# A nanobody against ribosomal protein eS24

The nanobody covers a patch of small ribosomal subunit protein eS24, from an unclassified Candidatus Altiarchaeales archaeon, where a leucine-bearing loop lies beside a short helical stretch, bordered by charged side chains. Every structure and binding outcome here is a computer prediction, not a measurement.

Target sequence: MEIEILSEKENPLLKRKEINFRAIYKGATPNINELRTKLIQVLKSDASLTVVDTLKSEFGRTAAKGYAKIYENSDALSIEPEHIIKKNSLTVKEEASKENKEVVQNG

Starting nanobody: QVQLVETGGGLVQPGGSLRLSCTASGFDFSSYAMTWYRQAPGKQRELVAVIFARTGETNYTDSVRGRFTISRDNTKNMVYLQMNSLKPEDTAVYYCNVNQYESWGQGTQVTVSS

Predicted complex (target, then binder):
């Protein structure tokens, strides 16, 4: 599978980079996990902060156009709708450590 | 089933202040960043401010930085925009949004004229 980056645009207000790309492949359309893995390699981005939003097969071709976003941090990721987070197998909320807030430092 | 209702707009003289409110429902409000957008006649809708969910960090477009303050109340599912030192170029319909939802409220009109 080949990834062609069509455009990259910074969005500093939302703390993300916005990317349009095309995936070119043989045979059936790749599943989202295969796409994510290759896209992250090409972009050299953090997997936990990379979101594939849409992917549309091009009619009659073994290619698909997609839209992806790379966030600066996990808090910025909270802009994403829940269904997109689930589609990318990501976590928006940080779970509080199950216990304690008495952080004891011992010398 | 996301619903967003904006209120608090009005007519104000340059240098004046307004406080916009947005009531949000139909989603887990405290888990998502909230935004304000505005649209002047004949122009595209533009992002004005964002408040992120976990840290509460805010960011603003340059033309309003220092004059506008976004805030939220997770107990009431409300987001606010305090607008100070208003200018004629701030005239627009203002919309709140949970980002990436296609649904928009009717917005609230802000008119700044001398």
């Amino acid at each position: 599978m080949e990834i062609e980056i069509l455009s990259e645009k910074e969005n500093p207000l939302l703390k993300r980079k916005e990317i349009n790309f095309r995936a070119i492949y043989k045979g059936a359309t790749p599943n989202i996990n295969e796409l994510r893995t290759k896209l992250i390699q090409v972009l050299k981005s953090d997997a936990s902060l990379t979101v594939v939003d849409t992917l549309k097969s091009e009619f009659g071709r073994t290619a698909a156009k997609g839209y992806a976003k790379i966030y600066e941090n996990s808090d910025a990721l909270s802009i994403e709708p829940e269904h997109i987070i689930k589609k990318n197998s990501l976590t928006v909320k940080e779970e509080a450590s199950k216990e304690n807030k008495e952080v004891v430092q011992n010398g | 089933q996301v619903q967003l209702v904006e209120t608090g707009g009005g007519l104000v003289q340059p240098g004046g202040s307004l406080r916009l409110s947005c009531t949000a429902s139909g989603f887990d409000f405290s888990s998502y960043a909230m935004t304000w957008y505005r649209q002047a006649p004949g122009k595209q809708r533009e992002l004005v401010a964002v408040i992120f969910a976990r840290t509460g960090e805010t960011n603003y477009t340059d033309s309003v930085r220092g004059r506008f303050t976004i805030s939220r109340d997770n107990t009431k599912n409300m987001v606010y925009l305090q607008m100070n030192s208003l200018k004629p170029e701030d005239t627009a319909v203002y919309y709140c949004n949970v980002n990436q939802y296609e649904s928009w409220g009717q917005g609230t009109q802000v008119t700044v004229s001398s």

Residues are numbered sequentially along each chain, not by an antibody scheme. Each mutant is built on the template, the best design so far, and compared with it.

## CDR1 and its neighboring loops

What happens when the binder changes tyrosine 32 to arginine and arginine 54 to lysine? Tyr32 rests on target Glu80 and Pro81, while Arg54 hydrogen-bonds to target Ser74 and Asp75 and forms a salt bridge with Glu94.

The mutant ranks about level with the template, which stays. Arg32 bonds to the target backbone from Ser78 to Glu80, while Lys54 keeps only target Asp75, so gains and losses may cancel.

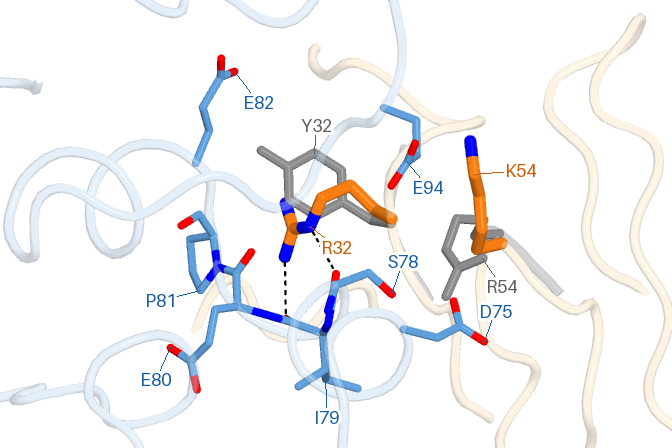
Tyrosine 32 to arginine and arginine 54 to lysine (old side chains gray, new orange), with target Asp75, Ser78 and Glu80 (blue). Throughout, dashed lines are the polar contacts of just the one model drawn; the text counts only contacts that most of the models share.

How does tyrosine 32 to phenylalanine fare with glycine 56 to proline? Tyr32 lies against target Glu80 and Pro81; Gly56, in CDR2, has no lasting contact.

This pair scores below the template and yields no reliable pose. Either the missing hydroxyl or proline's constraint on the loop could be responsible.

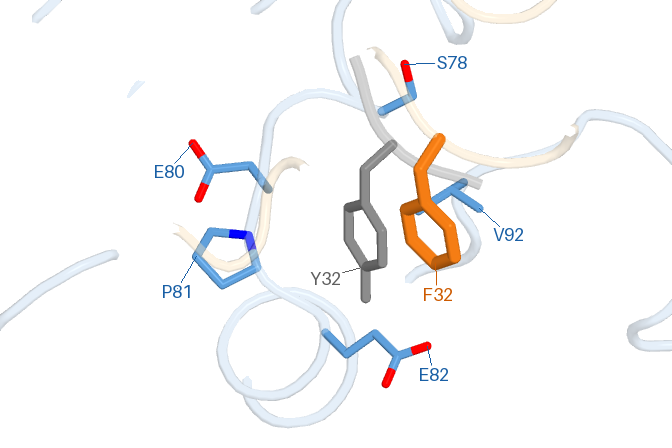
Tyrosine 32 to phenylalanine, beside target Glu80 and Pro81.

## Around the target's leucine loop and helix

What does asparagine 59 to valine do? In CDR2, Asn59 hydrogen-bonds to the backbone of target Pro12 and touches Leu13.

Predicted binding is far worse, and the binder's placement is uncertain. Valine's side chain cannot hydrogen-bond, which suggests that the amide is an anchor.

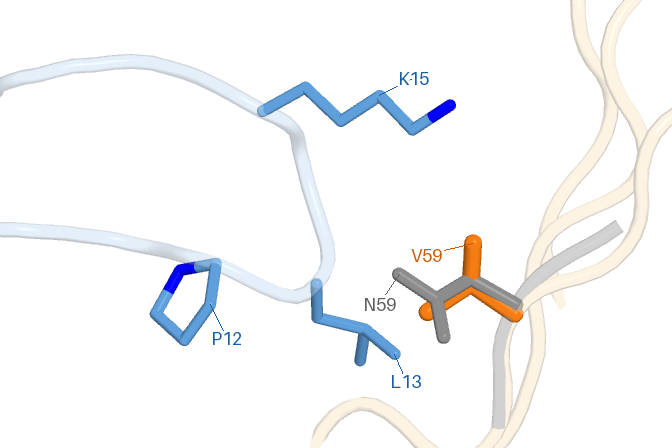
Asparagine 59 to valine, near target Pro12 and Leu13.

What about serine 31 to leucine with glutamine 100 to isoleucine? Ser31 in CDR1 grazes target Ser78 and Lys93; Gln100 in CDR3 bonds to target Lys69 and leans on Pro81.

The mutant ranks far lower, with no dependable structure. Losing glutamine's polar tip is a plausible cause, though Leu31 may contribute.

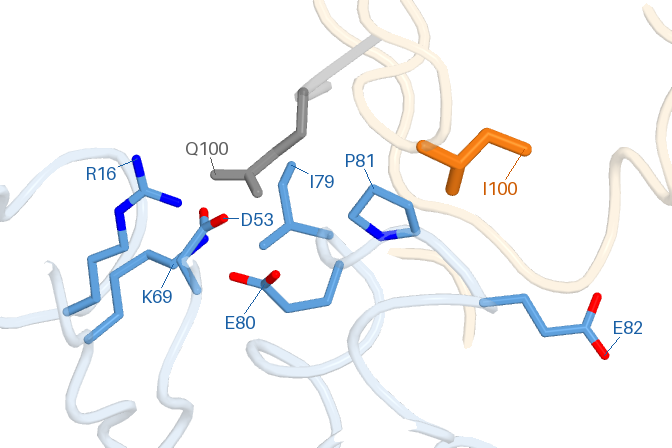
Glutamine 100 to isoleucine, laid on the template's pose near target Lys69 and Pro81.

How does the interface respond to phenylalanine 52 to tyrosine? This CDR2 ring sits among target Leu14, Lys15, Asp75 and Ala76.

The mutant scores below the template, and its contacts cannot be trusted. The added hydroxyl may crowd the site or be buried without a partner.

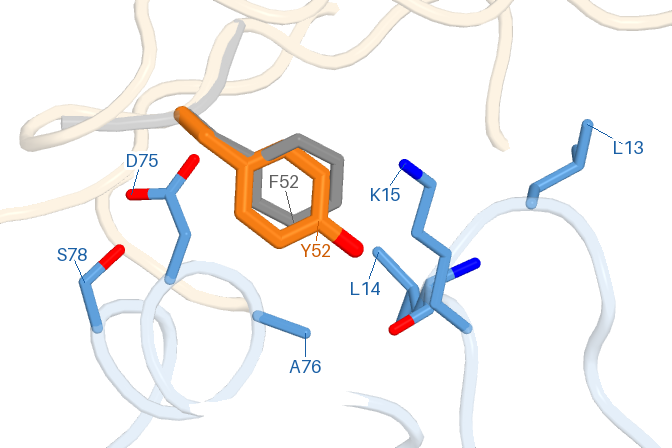
Phenylalanine 52 to tyrosine, laid on the template's pose among target Leu14, Lys15, Asp75 and Ala76.

## Beside target Pro81

What follows from tyrosine 32 to arginine with tyrosine 101 to glycine? Both rings contact target Pro81, and Tyr32 also meets target Glu80.

This mutant ranks higher and becomes the template. Arg32 bonds to the backbone of target Ser78 and Glu80, while Gly101 makes no stable contact. Binder Ala53 and Gln100 gain bonds to target Asp75 and Arg16, respectively. Binder Asn99 shifts from target Ile79 to Pro81, and binder Arg54 loses its salt bridge. Removing a CDR3 ring may let the loops settle, but neither mutation is tested alone.

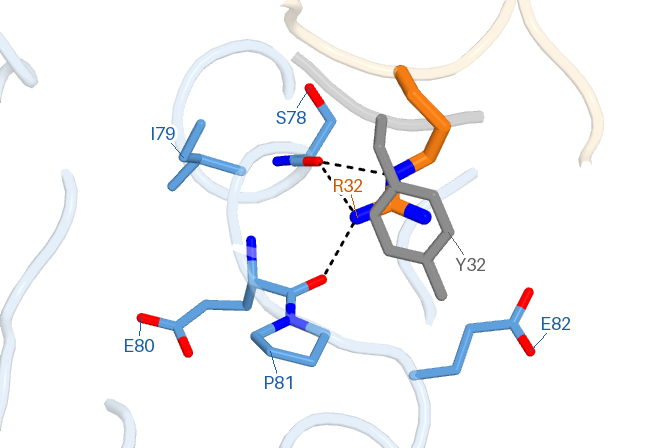
Tyrosine 32 to arginine, alongside target Ser78, Glu80 and Pro81.

What is the effect of asparagine 99 to valine? This CDR3 residue now rests on target Pro81.

The mutant is predicted to bind worse. Val99 reaches target Leu14 and Ile79, but binder Arg32 and Ala33 lose hydrogen bonds, and binder Glu57 approaches the like-charged target Asp75. The new hydrophobic contact seems to pull the binder out of register.

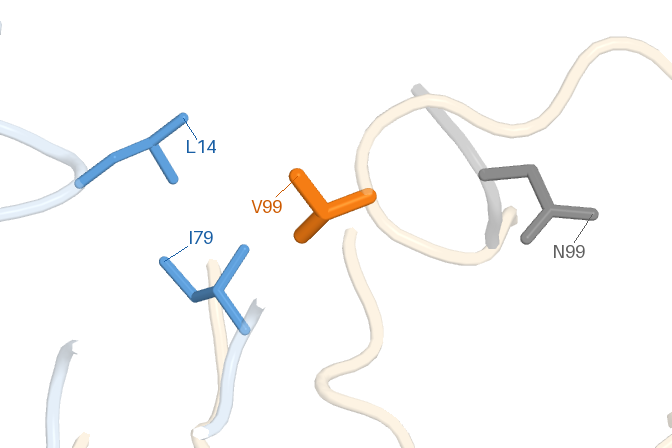
Asparagine 99 to valine near target Leu14 and Ile79, with the template laid on the mutant's pose.

## From target Asp75 to Glu80

How does arginine 54 to alanine compare? Arg54 touches target Asp75 and bonds to it through its own backbone.

The ranking is essentially unchanged, and the template stays. Ala54 preserves those contacts, so the long side chain appears dispensable, although binder Glu57 no longer rests against target Lys15.

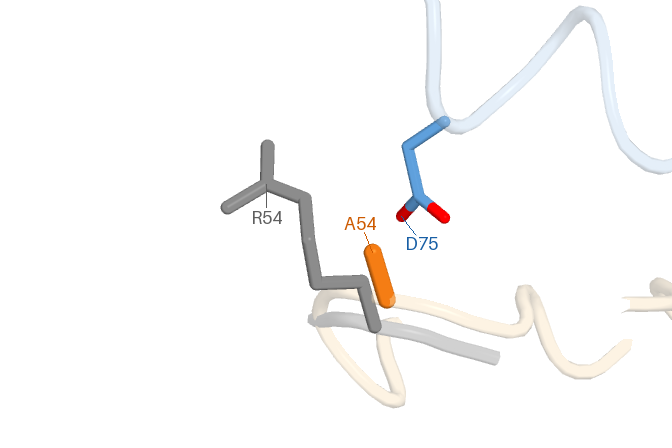
Arginine 54 to alanine, beside target Asp75.

What if serine 31 to leucine, threonine 55 to serine and glutamine 100 to leucine come together? Ser31 brushes target Ser78, Thr55 bonds to target Asp75, and Gln100 bonds to target Arg16 and Glu80 while touching Ile79.

The combination scores far below the template and cannot be placed reliably. Leucine cannot reproduce glutamine's bonds, but any of these mutations could contribute.

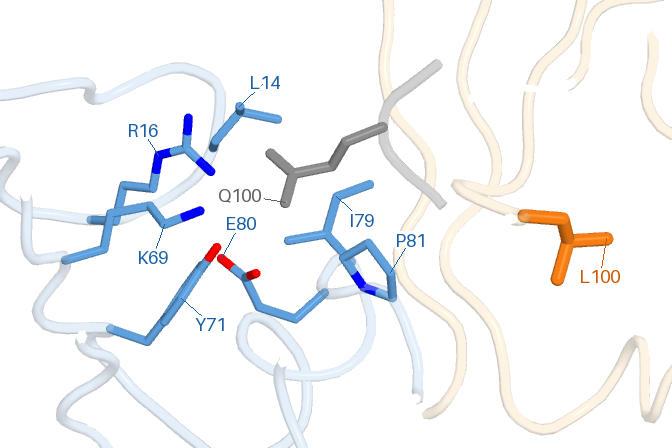
Glutamine 100 to leucine, laid on the template's pose near target Arg16, Ile79 and Glu80.

Where does alanine 33 to asparagine rank? Ala33, in CDR1, lies against target Ile79 and uses its backbone to bond to target Ser78.

It ranks far lower, without a clear pose. A larger, polar side chain probably fits poorly so close to the isoleucine.

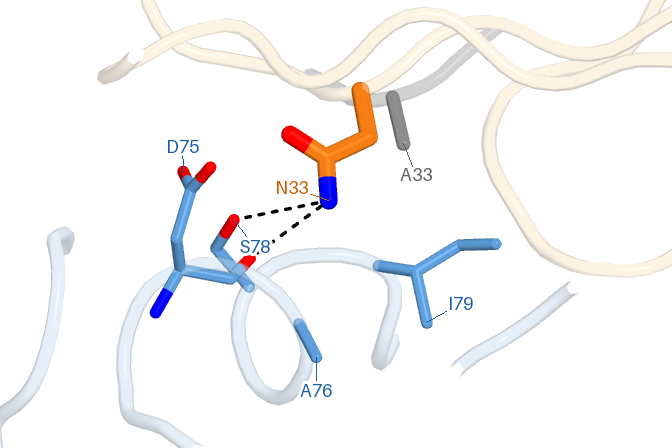
Alanine 33 to asparagine, near target Ser78 and Ile79.

What does glutamine 100 to leucine do alone? Gln100 links target Arg16 and Glu80 beside Ile79.

The mutant is predicted to bind far worse, with its position unresolved. This mutation could therefore account for the triple mutant's drop, probably by removing the amide's hydrogen bonds.

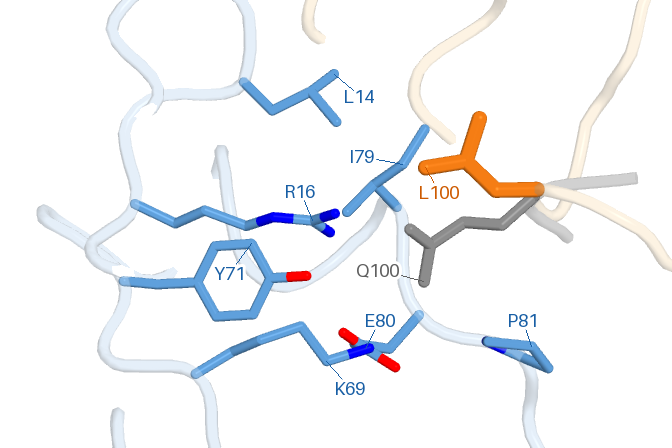
Glutamine 100 to leucine, overlaid on the template's pose with target Arg16 and Glu80.

What comes of threonine 55 to lysine? In CDR2, Thr55 bonds to target Asp75 through both backbone and side chain.

The mutant scores above the template and replaces it. Lys55 only skims target Asp75, while binder Ala33 gains packing and a backbone-to-backbone bond with target Ser78. Attraction to the acidic surface or closer seating may help; the lysine's own contacts do not explain the gain.

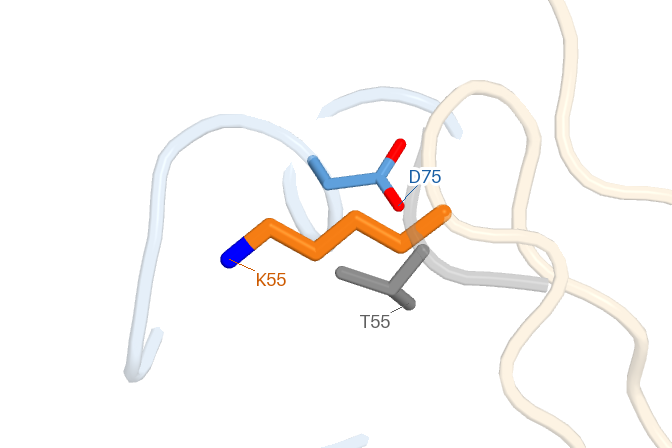
Threonine 55 to lysine, beside target Asp75.

## The hydrophobic center and its rim

How does valine 50 to tyrosine fare with asparagine 99 to alanine? Val50, in CDR2, meets target Leu13 and Leu14; Asn99 meets target Pro81.

The pair ranks far lower and gives no trustworthy complex. Tyrosine may be too bulky against the leucines, though shortening Asn99 could also matter.

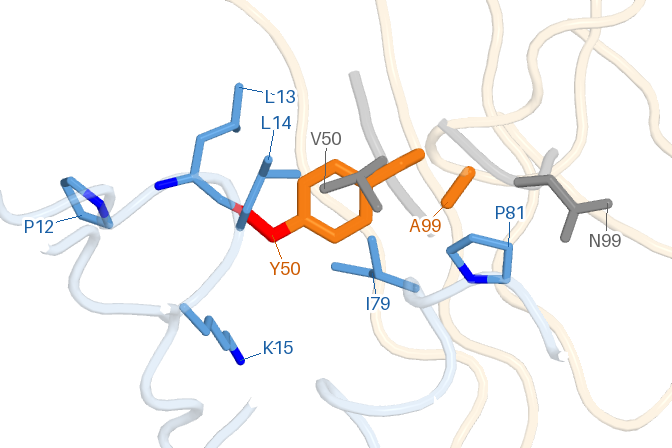
Valine 50 to tyrosine and asparagine 99 to alanine, with target Leu13, Leu14 and Pro81.

And arginine 54 to asparagine with glutamine 100 to tyrosine? Arg54 contacts target Asp75, while Gln100 bonds to target Arg16 and Glu80.

Predicted binding is far worse, with no settled pose. Since position 54 tolerates alanine, the ring at 100 is the likelier cause.

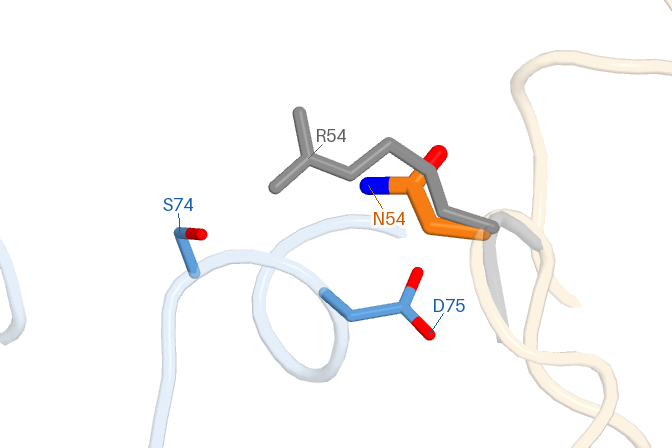
Arginine 54 to asparagine, laid on the template's pose near target Ser74 and Asp75.

What results from aspartate 28 to threonine, serine 31 to arginine and arginine 54 to lysine? Asp28 in CDR1 now lacks a steady partner, Ser31 grazes target Ser78, and Arg54 contacts target Asp75.

The mutant ranks higher, and all three mutations carry forward. Contacts are essentially unchanged and do not explain why. A more positive binder may suit the target's nearby acidic residues.

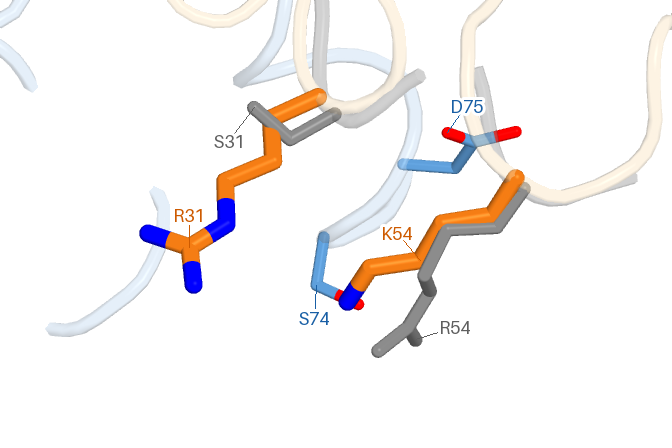
Arginine 54 to lysine and serine 31 to arginine, with target Ser74 and Asp75.

How does glutamine 100 to phenylalanine compare? Gln100 still bonds to target Arg16 and Glu80 and touches Ile79.

It scores far below the template. Phe100 settles against target Leu14, and binder Glu102 loses contact with target Pro81 and His83. Hydrophobic packing apparently cannot replace the polar network.

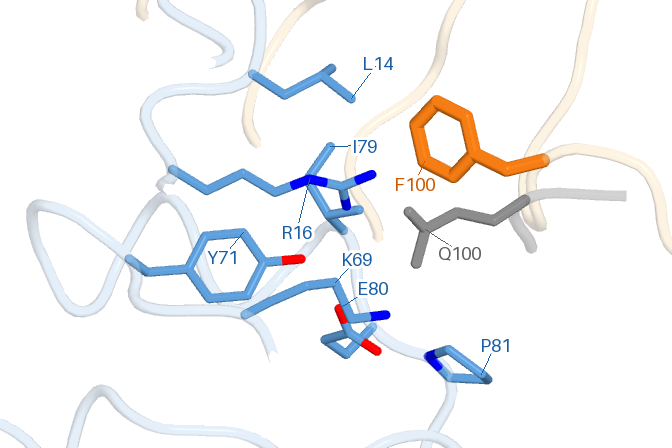
Glutamine 100 to phenylalanine, among target Leu14, Arg16 and Glu80.

What happens with alanine 33 to tyrosine and asparagine 99 to glutamate? Ala33 fits against target Ser78 and Ile79, and Asn99 against target Pro81.

The mutant ranks far lower, and its contacts are uncertain. Crowding at 33, a negative charge near target Glu80, or both may be responsible.

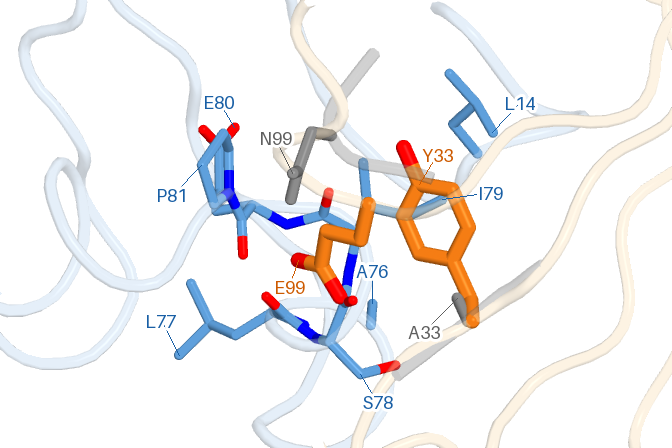
Alanine 33 to tyrosine and asparagine 99 to glutamate, laid on the template's pose near target Ser78, Ile79 and Pro81.

## The whole interface

The best design carries Thr28, Arg31, Arg32, Lys54, Lys55 and Gly101. It is predicted to bind far better than the start, with moderate confidence in the modelled interface.

Final sequence: QVQLVETGGGLVQPGGSLRLSCTASGFTFSRRAMTWYRQAPGKQRELVAVIFAKKGETNYTDSVRGRFTISRDNTKNMVYLQMNSLKPEDTAVYYCNVNQGESWGQGTQVTVSS

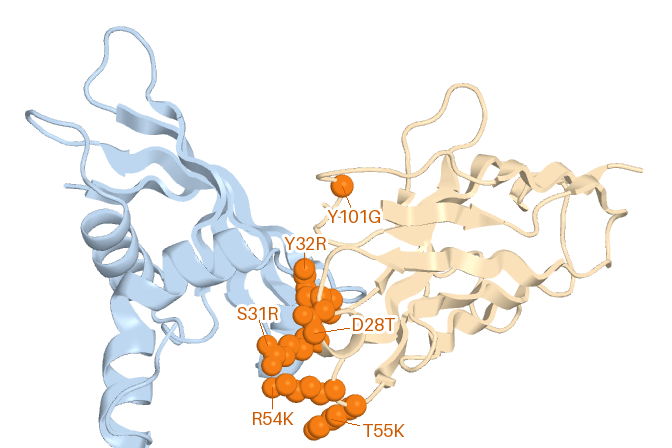
The final complex, target pale blue and binder pale orange, with side chains that differ from the start as orange spheres.

The predictions favor a close-fitting hydrophobic center: binder Leu47, Val50 and Phe52 against the target's leucine loop, and a small Ala33 against target Ser78 and Ile79. Around it they favor hydrogen-bonding side chains. Binder Asn59 reaches the backbone of target Pro12 and Leu13, binder Arg32 the target backbone from Ser78 to Glu80, and binder Gln100 target Arg16 and Glu80.

The rim looks more permissive. Binder positions 54 and 55 hold target Asp75 through their backbones, and both accept lysine. The predictions argue against enlarging binder Ala33, adding a hydroxyl to Phe52, or exchanging the amides at 59, 99 and especially 100 for hydrophobic side chains.